Substitutions in a minibinder against a tail fiber protein

The surface covered by the binder consisted largely of loops, with a short stretch of strand between them, and mixed exposed hydrophobic side chains with lysines and polar backbone groups. It belonged to a tail fiber protein from Panagrellus redivivus, possibly a single domain of it. The binder had 80 residues and lay against this surface with its first two helices.

Target sequence: MLYRSVIFSLLFTACIAEEYCPDRWVLGRYPYGNFCHRTISRYEVSTGEPTYIQADNWCRSQVGGRLASIHSDAENNIYRVNQIVMPSQLKGGAIGLIAEDGQSDTASNTRWLDGTPVTYNKIHVGTATQFNVTLLGYTGQWNTKVPAYNIQLAFRYIHCKMDALIR

Starting binder: MSREELLREYIQEIKENVKKTIEYLKEKGKKSLIKDFVKDEYEFYKEEVKFLGEGNEELMQEFKNVFIEAMDYADKVIKE

Predicted structure:
């Protein structure tokens, strides 16, 4: 009786949901959860210069994604490598870290658009403090010295993240 | 397009973004931040250009010249 119950439970567990990502999204597995990653050219968002808000809205239109939060070197490197290998343009990429107007860009004054805690950061240290939005650079450091209205001139890539899907 | 051509394009776009942000800081009455901003951008993008240029000294000098021009522009805007 117990042997059959254990076998049934193991078989049922073995048949439970698997994580997956939509086409053109890449599954990443981490101790803190599983996610789908995607980097796009800004030209998929708009024929003109998209704003930071338009970039986040594009990610959100993709099954509830957002501009990426980054919680490890492994996540940071996925987006950094995407920028390096994508064709024809060298420019930074938008990620979901913002700072409030008039605040420093330290971790305590920044937040992820997806609401996850800021426990990991690659913020490039500097002295100017009047900037709102963040670009991922090719060395993996984050430039937070970008006014929100001017960010569209500074990036070619939009880094999106969503929770992994279950099927 | 060659990697060197892409990097020269990137350097010019960095220059344009820096100049526009200098103008933004002036418009916002924040001239006191302009020089620190230019220095912060120089330090950030110096590492970018070093990485992307793979140690090409000519490209690094072109980048440095862009920031000499940006600081001269910053001085002009501060004095306006």
């Amino acid at each position: 009786m117990l042997y059959r119950s254990v076998i049934f439970s193991l078989l049922f567990t073995a048949c439970i949901a698997e994580e997956y990502c939509p086409d053109r999204w890449v599954l990443g597995r981490y101790p803190y959860g599983n996610f789908c990653h995607r980097t796009i050219s800004r030209y998929e968002v708009s024929t003109g210069e998209p704003t930071y808000i338009q970039a986040d809205n594009w990610c959100r239109s993709q099954v509830g994604g957002r501009l990426a939060s980054i919680h490890s070197d492994a996540e940071n490197n996925i987006y950094r490598v995407n920028q390096i290998v994508m064709p024809s343009q060298l420019k930074g990429g938008a990620i979901g870290l913002i700072a409030e107007d008039g605040q420093s860009d330290t971790a305590s004054n920044t937040r992820w658009l997806d609401g996850t805690p800021v426990t990991y950061n690659k913020i490039h240290v500097g002295t100017a403090t009047q900037f709102n939005v963040t670009l991922l650079g090719y060395t993996g450091q984050w430039n937070t010295k970008v006014p929100a209205y001017n960010i569209q001139l500074a990036f070619r890539y939009i880094h999106c993240k969503m929770d992994a899907l279950i099927r | 397009m060659s990697r060197e051509e892409l990097l020269r394009e990137y350097i010019q776009e960095i220059k344009e973004n820096v100049k526009k942000t200098i103008e933004y800081l002036k418009e916002k009455g924040k001239k006191s931040l302009i020089k620190d901003f230019v220095k912060d951008e120089y330090e950030f993008y110096k590492e970018e250009v070093k990485f992307l240029g793979e140690g090409n000294e000519e490209l690094m000098q072109e980048f440095k010249n862009v920031f000499i021009e940006a600081m001269d522009y910053a001085d002009k805007v501060i004095k306006e």

All structures and binding outcomes were computed predictions, and none was measured. Each candidate was made from the best design so far, called the reference, and compared with it. Substitutions always refer to the binder.

1. Next to the reference, the Thr21→Glu candidate was predicted to bind the target worse. In helix 1, Thr21 had packed against the target's Phe131 and Pro147 and hydrogen-bonded to its Asn150. Glutamate kept only the Pro147 contact, and the binder's Phe37 also lost Phe131. A long, charged side chain probably suited this partly hydrophobic spot less than a compact threonine.

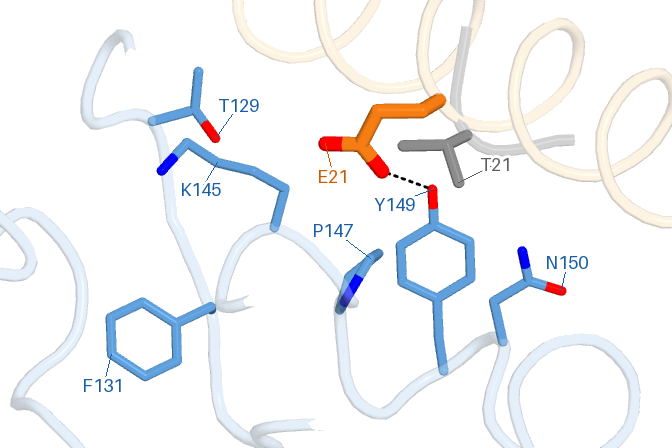
Thr21→Glu near the target's Phe131, Pro147 and Asn150, with the old side chain in gray, the new one in orange and target residues in blue. Dashes in these pictures mark polar contacts in a single prediction; the discussion ignores those that don't recur across predictions.

2. With Asp36→Gln, the complex was expected to form less readily. Asp36, in helix 2, had rested on the target's Thr127, whereas the longer glutamine found no steady partner. The binder's Phe37 lost its packing and Asp40 its hydrogen bond to the Thr127 backbone, suggesting that this stretch of helix had loosened.

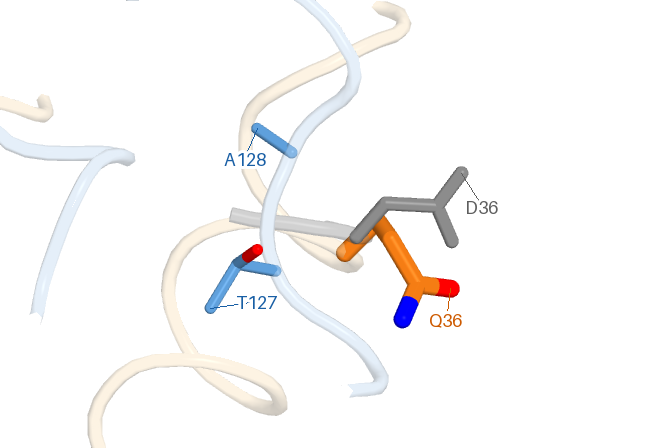
Asp36→Gln beside the target's Thr127 and Ala128.

3. Introduced together, Phe37→Tyr/Asp75→Lys gave an improved predicted affinity. In helix 2, Tyr37 packed on the target's Phe131 and Lys145 as phenylalanine had, and neighbouring Asp36 gained a contact with the target's Ala128. Position 75, in helix 3, had no steady target contact with either residue. The tyrosine hydroxyl or the altered charge might have helped, but neither substitution was tested alone. Both were carried forward in the new reference.

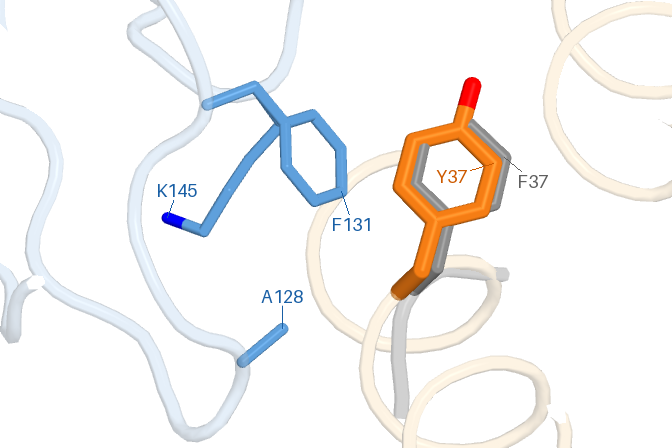
Phe37→Tyr with the target's Ala128, Phe131 and Lys145.

4. The binder with Thr21→Glu/Asp36→Ala was predicted to underperform the reference by a wide margin. Ala36 preserved the aspartate's packing on the target's Thr127 and Ala128, but Glu21 only grazed Gln130 and Pro147, where threonine had sat against the proline. The binder's Leu25 and Tyr37 both lost the target's Phe131, and Tyr24 lost Pro147. The disturbance appeared to centre on position 21, although this pair alone could not establish that.

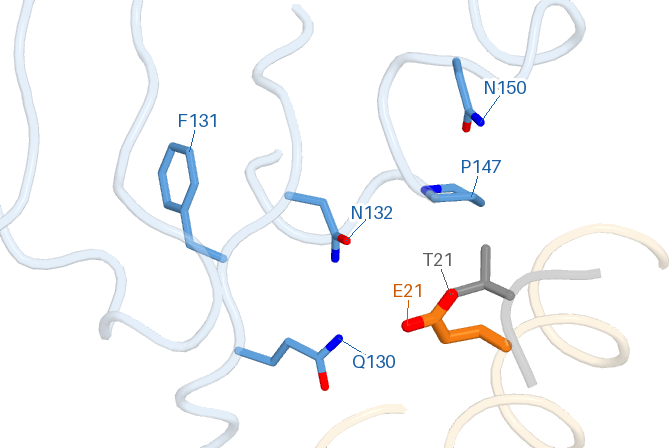
Thr21→Glu among the target's Gln130, Phe131, Pro147 and Asn150.

5. Introduced alone into the same reference, Thr21→Glu was a large setback for predicted binding. Packing on the target's Pro147 again dwindled to a glancing touch, and the binder's Leu7, Leu25 and Asp36 lost the target's Leu90, Phe131 and Thr127, respectively. The glutamate was therefore enough to produce a large loss without Ala36, perhaps by keeping helix 1 from settling against the target.

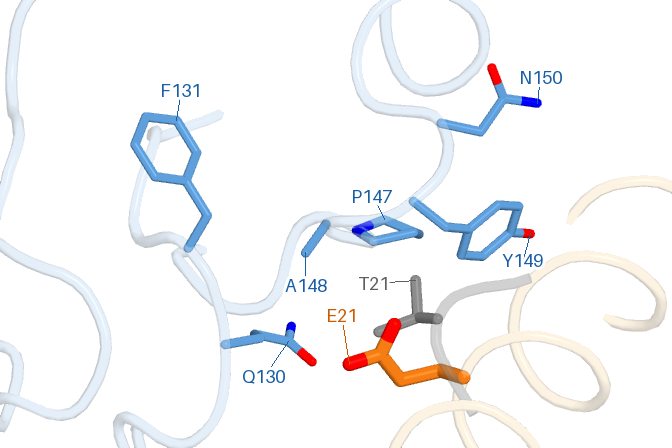
Thr21→Glu with the target's Gln130, Phe131 and the stretch from Pro147 to Asn150.

6. Compared with the reference, the Asp40→Lys candidate bound far worse in the model. From helix 2, Asp40 had hydrogen-bonded to the backbone of the target's Thr127 and Ala128 and packed on Gly126 and Lys145. Lysine merely brushed that loop, and the binder shifted, losing contacts with Pro147 and Phe131. A carboxylate can accept hydrogen bonds from backbone amides, which a lysine side chain cannot, and the target's Lys145 may also have repelled the new positive charge.

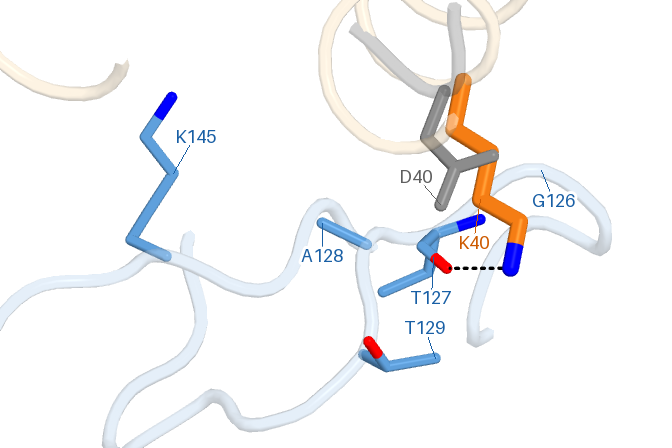
Asp40→Lys beside the target's Gly126 to Thr129 loop and Lys145.

7. When the binder underwent Thr21→Glu/Leu33→Glu, its complex was predicted to form far less readily. In helix 2, Glu33 made a hydrogen bond to the target's Thr129, which leucine had scarcely reached. Glu21 still packed on the target's Pro147, yet the binder's Leu25 and Tyr37 lost Phe131, and Asp36 lost Ala128. The pattern resembled the earlier Glu21 candidates, leaving the effect of Glu33 unresolved.

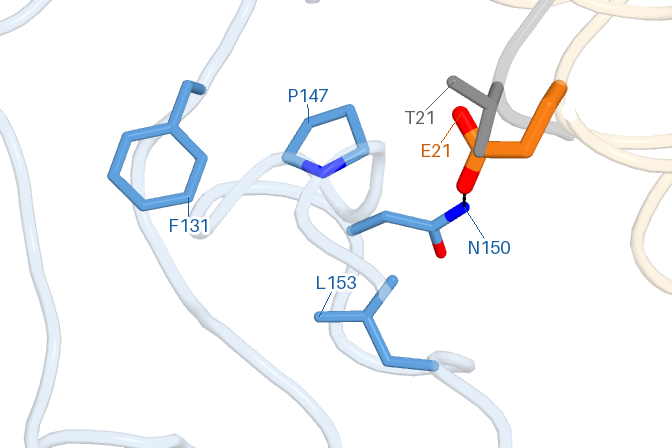
Thr21→Glu near the target's Phe131, Pro147, Asn150 and Leu153.

8. With Leu7→Ile/Asn17→Asp, both in helix 1, the computed affinity was roughly conserved. Isoleucine only skimmed the target's Leu90, on which leucine had packed. Asp17, like the asparagine before it, made only marginal contacts around the target's Leu153 and Ala154, while the binder's Glu48 gained a hydrogen bond to Thr139. These similarly sized replacements seemed tolerable as a pair, but the reference was kept.

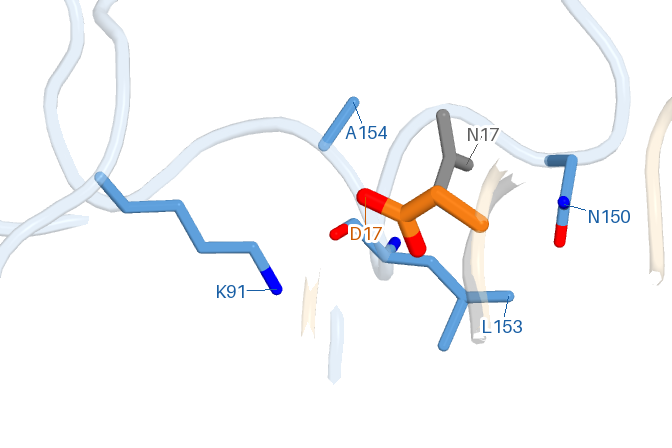
Asn17→Asp with the target's Lys91, Asn150, Leu153 and Ala154.

9. The binder with Leu33→Glu alone was predicted to outbind the reference. A leucine that had hardly met the target's Thr129 gave way to a carboxylate that hydrogen-bonded to it, plausibly a better match for a polar loop residue. The binder's Tyr24 also gained packing on the target's Phe131, Lys20 gained a backbone hydrogen bond with Tyr149, and Asp40 traded packing on Lys145 for Ala128. In candidate 7, Glu21 had probably masked this benefit. Glu33 joined Tyr37 and Lys75 in the new reference.

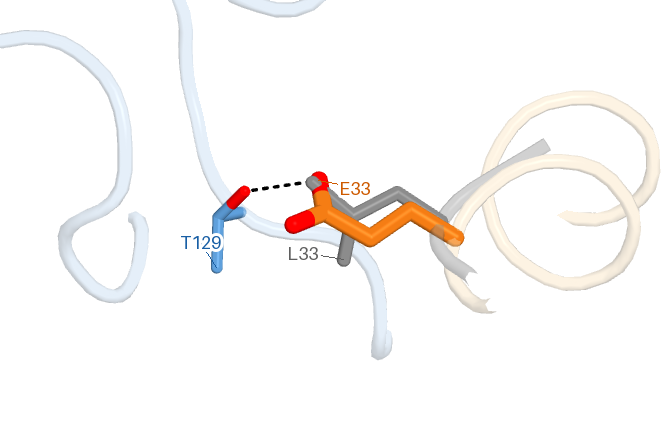
Leu33→Glu beside the target's Thr129.

10. Introduced into this binder, Asp40→Gln/Glu48→Leu was a severe setback for predicted binding. No reliable placement on the target emerged, so new contacts could not be read. Both helix 2 acids had hydrogen-bonded to target backbone, Asp40 at Thr127 and Ala128, and Glu48 at Tyr138 and Thr139. In this reference, Asp40 also formed a salt bridge with the target's Lys145. Removing both carboxylates probably cost the helix its main polar anchors, though their shares could not be separated.

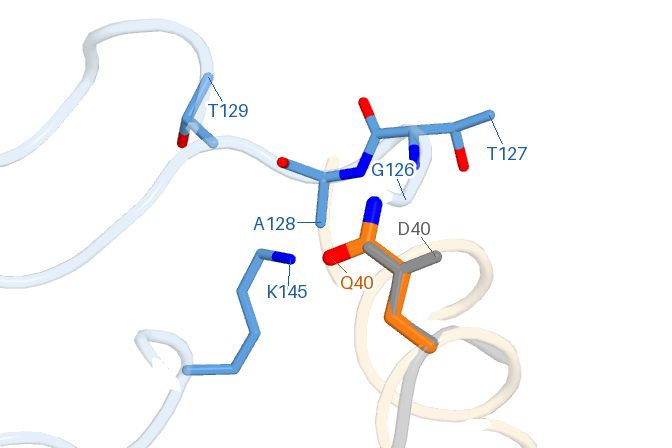
Asp40→Gln, with the candidate laid onto the reference's pose, beside the target's Gly126 to Thr129 loop and Lys145.

11. Next to the reference, the Tyr24→Phe candidate was expected to bind much worse. In helix 1, Tyr24 had packed on the target's Phe131 and Tyr149, but phenylalanine lay against Pro147 instead. The binder's Thr21 and Leu25 lost Phe131, and Lys20 lost its backbone hydrogen bond with Tyr149. The hydroxyl may have helped orient the ring, although no hydrogen bond from it was seen.

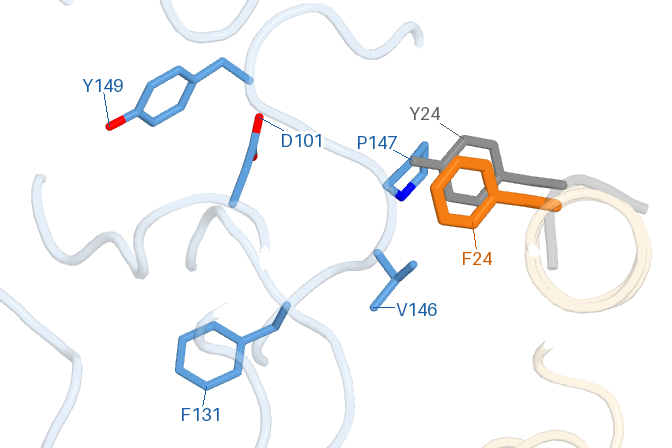
Tyr24→Phe among the target's Asp101, Phe131, Val146, Pro147 and Tyr149.

12. After Leu7→Ala/Asp40→Tyr, the modelled complex formed less readily. Alanine no longer held the target's Leu90, and the binder's Leu52 lost that contact too. Tyr40 packed on the target's His124, Gly126, Ala128 and Lys145 and hydrogen-bonded to the backbone of His124 and Thr144. It removed a like-charge approach to the target's Asp105, but gave up the aspartate's salt bridge and its bonds to Thr127 and Ala128. Either substitution could have caused the decline.

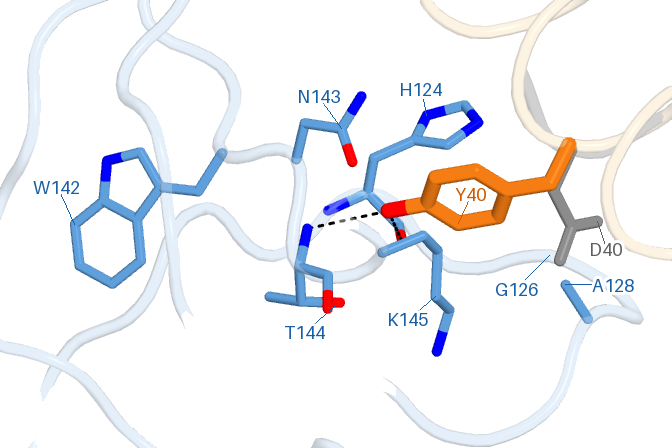
Asp40→Tyr with the target's His124, Gly126, Ala128, Thr144 and Lys145.

13. Introduced into the binder, Glu48→Asp gave a badly compromised predicted affinity. Aspartate retained the packing on the target's Gly137 and Tyr138 and the hydrogen bonds to the Tyr138 and Thr139 backbone, so the local contacts did not explain the loss. The shorter side chain may have pulled the binder slightly out of position, since Lys20 lost its bond with the target's Tyr149 and Asp40 its packing on Ala128.

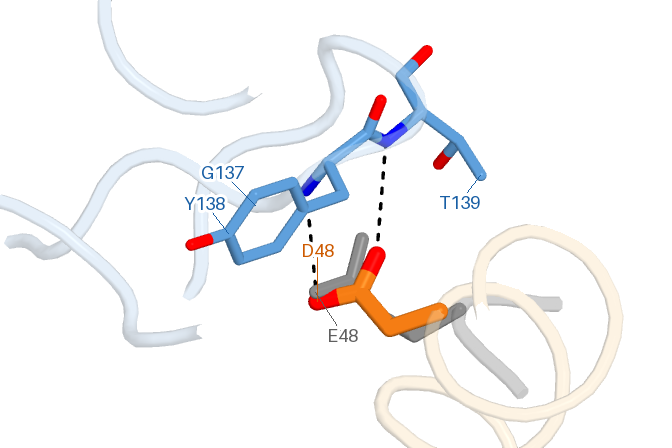
Glu48→Asp against the target's Gly137, Tyr138 and Thr139.

14. The binder with Tyr24→Leu/Glu41→Asp fell far short of the reference in the prediction. Leu24 lay on the target's Val146 and Pro147 instead of Phe131 and Tyr149. In helix 2, Asp41 kept the glutamate's hydrogen bond to the target's Asn143 but lost its packing on Lys145. Helix 1 also lost contacts with the target's Leu90 and Leu153. The move at position 24 echoed Phe24, although Asp41 may have contributed.

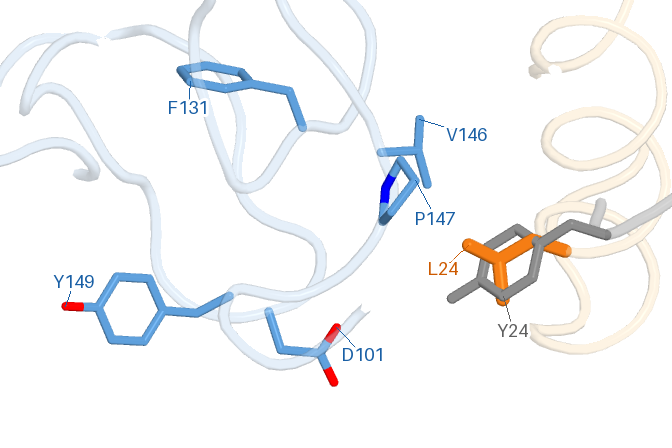
Tyr24→Leu near the target's Phe131, Val146, Pro147 and Tyr149.

15. In this binder, Leu7→Trp was a setback for predicted binding. Tryptophan packed on the target's Leu90 as leucine had, with no new partner for its larger ring. Farther away, the binder's Tyr24 lost the target's Phe131 and Glu41 its packing on Lys145, while Glu48 gained a hydrogen bond to Thr139. The extra bulk may have subtly changed how the helices sat.

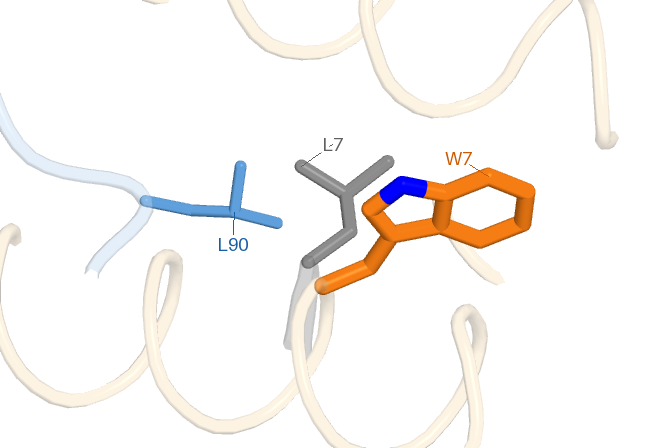
Leu7→Trp against the target's Leu90.

16. Relative to the reference, the Lys20→Ile/Phe51→Gly candidate was predicted to bind far worse. In helix 1, Lys20 had packed on the target's Asn150 and Leu153 and made a backbone hydrogen bond with Tyr149, whereas isoleucine only brushed Ile151 to Leu153. Glycine erased the packing of Phe51 on the target's Ile84 and Tyr138 and may have destabilized helix 2. The binder shifted, and its Thr21 and Tyr24 lost the target's Phe131. Neither substitution could be singled out.

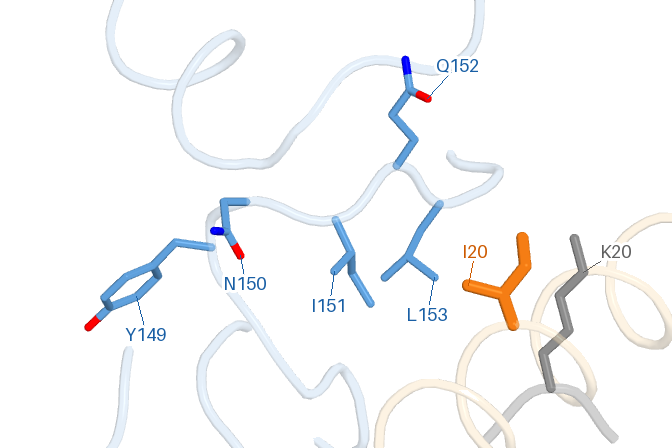
Lys20→Ile beside the target's Tyr149 to Leu153 stretch.

The best design overall was candidate 9, which carried Leu33→Glu/Phe37→Tyr/Asp75→Lys. It was predicted to bind far better than the starting binder, with a confidently modelled interface.

Final binder: MSREELLREYIQEIKENVKKTIEYLKEKGKKSEIKDYVKDEYEFYKEEVKFLGEGNEELMQEFKNVFIEAMDYAKKVIKE

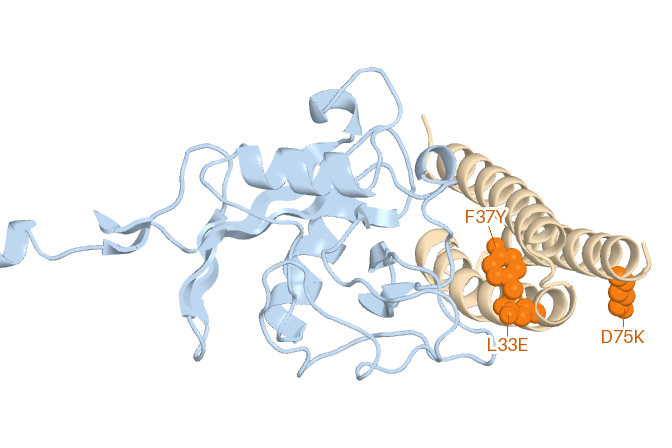
The whole final complex, with the target in pale blue, the binder in pale orange and the side chains that differ from the start as orange spheres.

Along helix 1, the predictions favored compact threonine at position 21, tyrosine at 24 and leucine at 25, gathered around the target's Phe131, Pro147 and Tyr149. Loss of Phe131 packing recurred in many of the weaker candidates. The target's Leu90 and Tyr138 were covered by the binder's Leu6, Leu7, Tyr10, Phe51 and Leu52, with a medium-sized aliphatic residue apparently sufficient at position 7.

Along helix 2, the predictions favored acids suited to the reach of each loop: Glu33 for the target's Thr129, Asp40 for the Thr127 and Ala128 backbone and Lys145, and Glu48 for the Tyr138 and Thr139 backbone. Tyr37 and Lys75 were supported only as a pair. The binder's Phe44 and Tyr45 against the target's central strand, and the salt bridge from Glu13 to the target's Lys91, persisted but were never varied. The predictions argued against glutamate at 21, loss of the tyrosine at 24, lysine at 40 and a shorter acid at 48, and less strongly against glutamine at 36 and tryptophan at 7.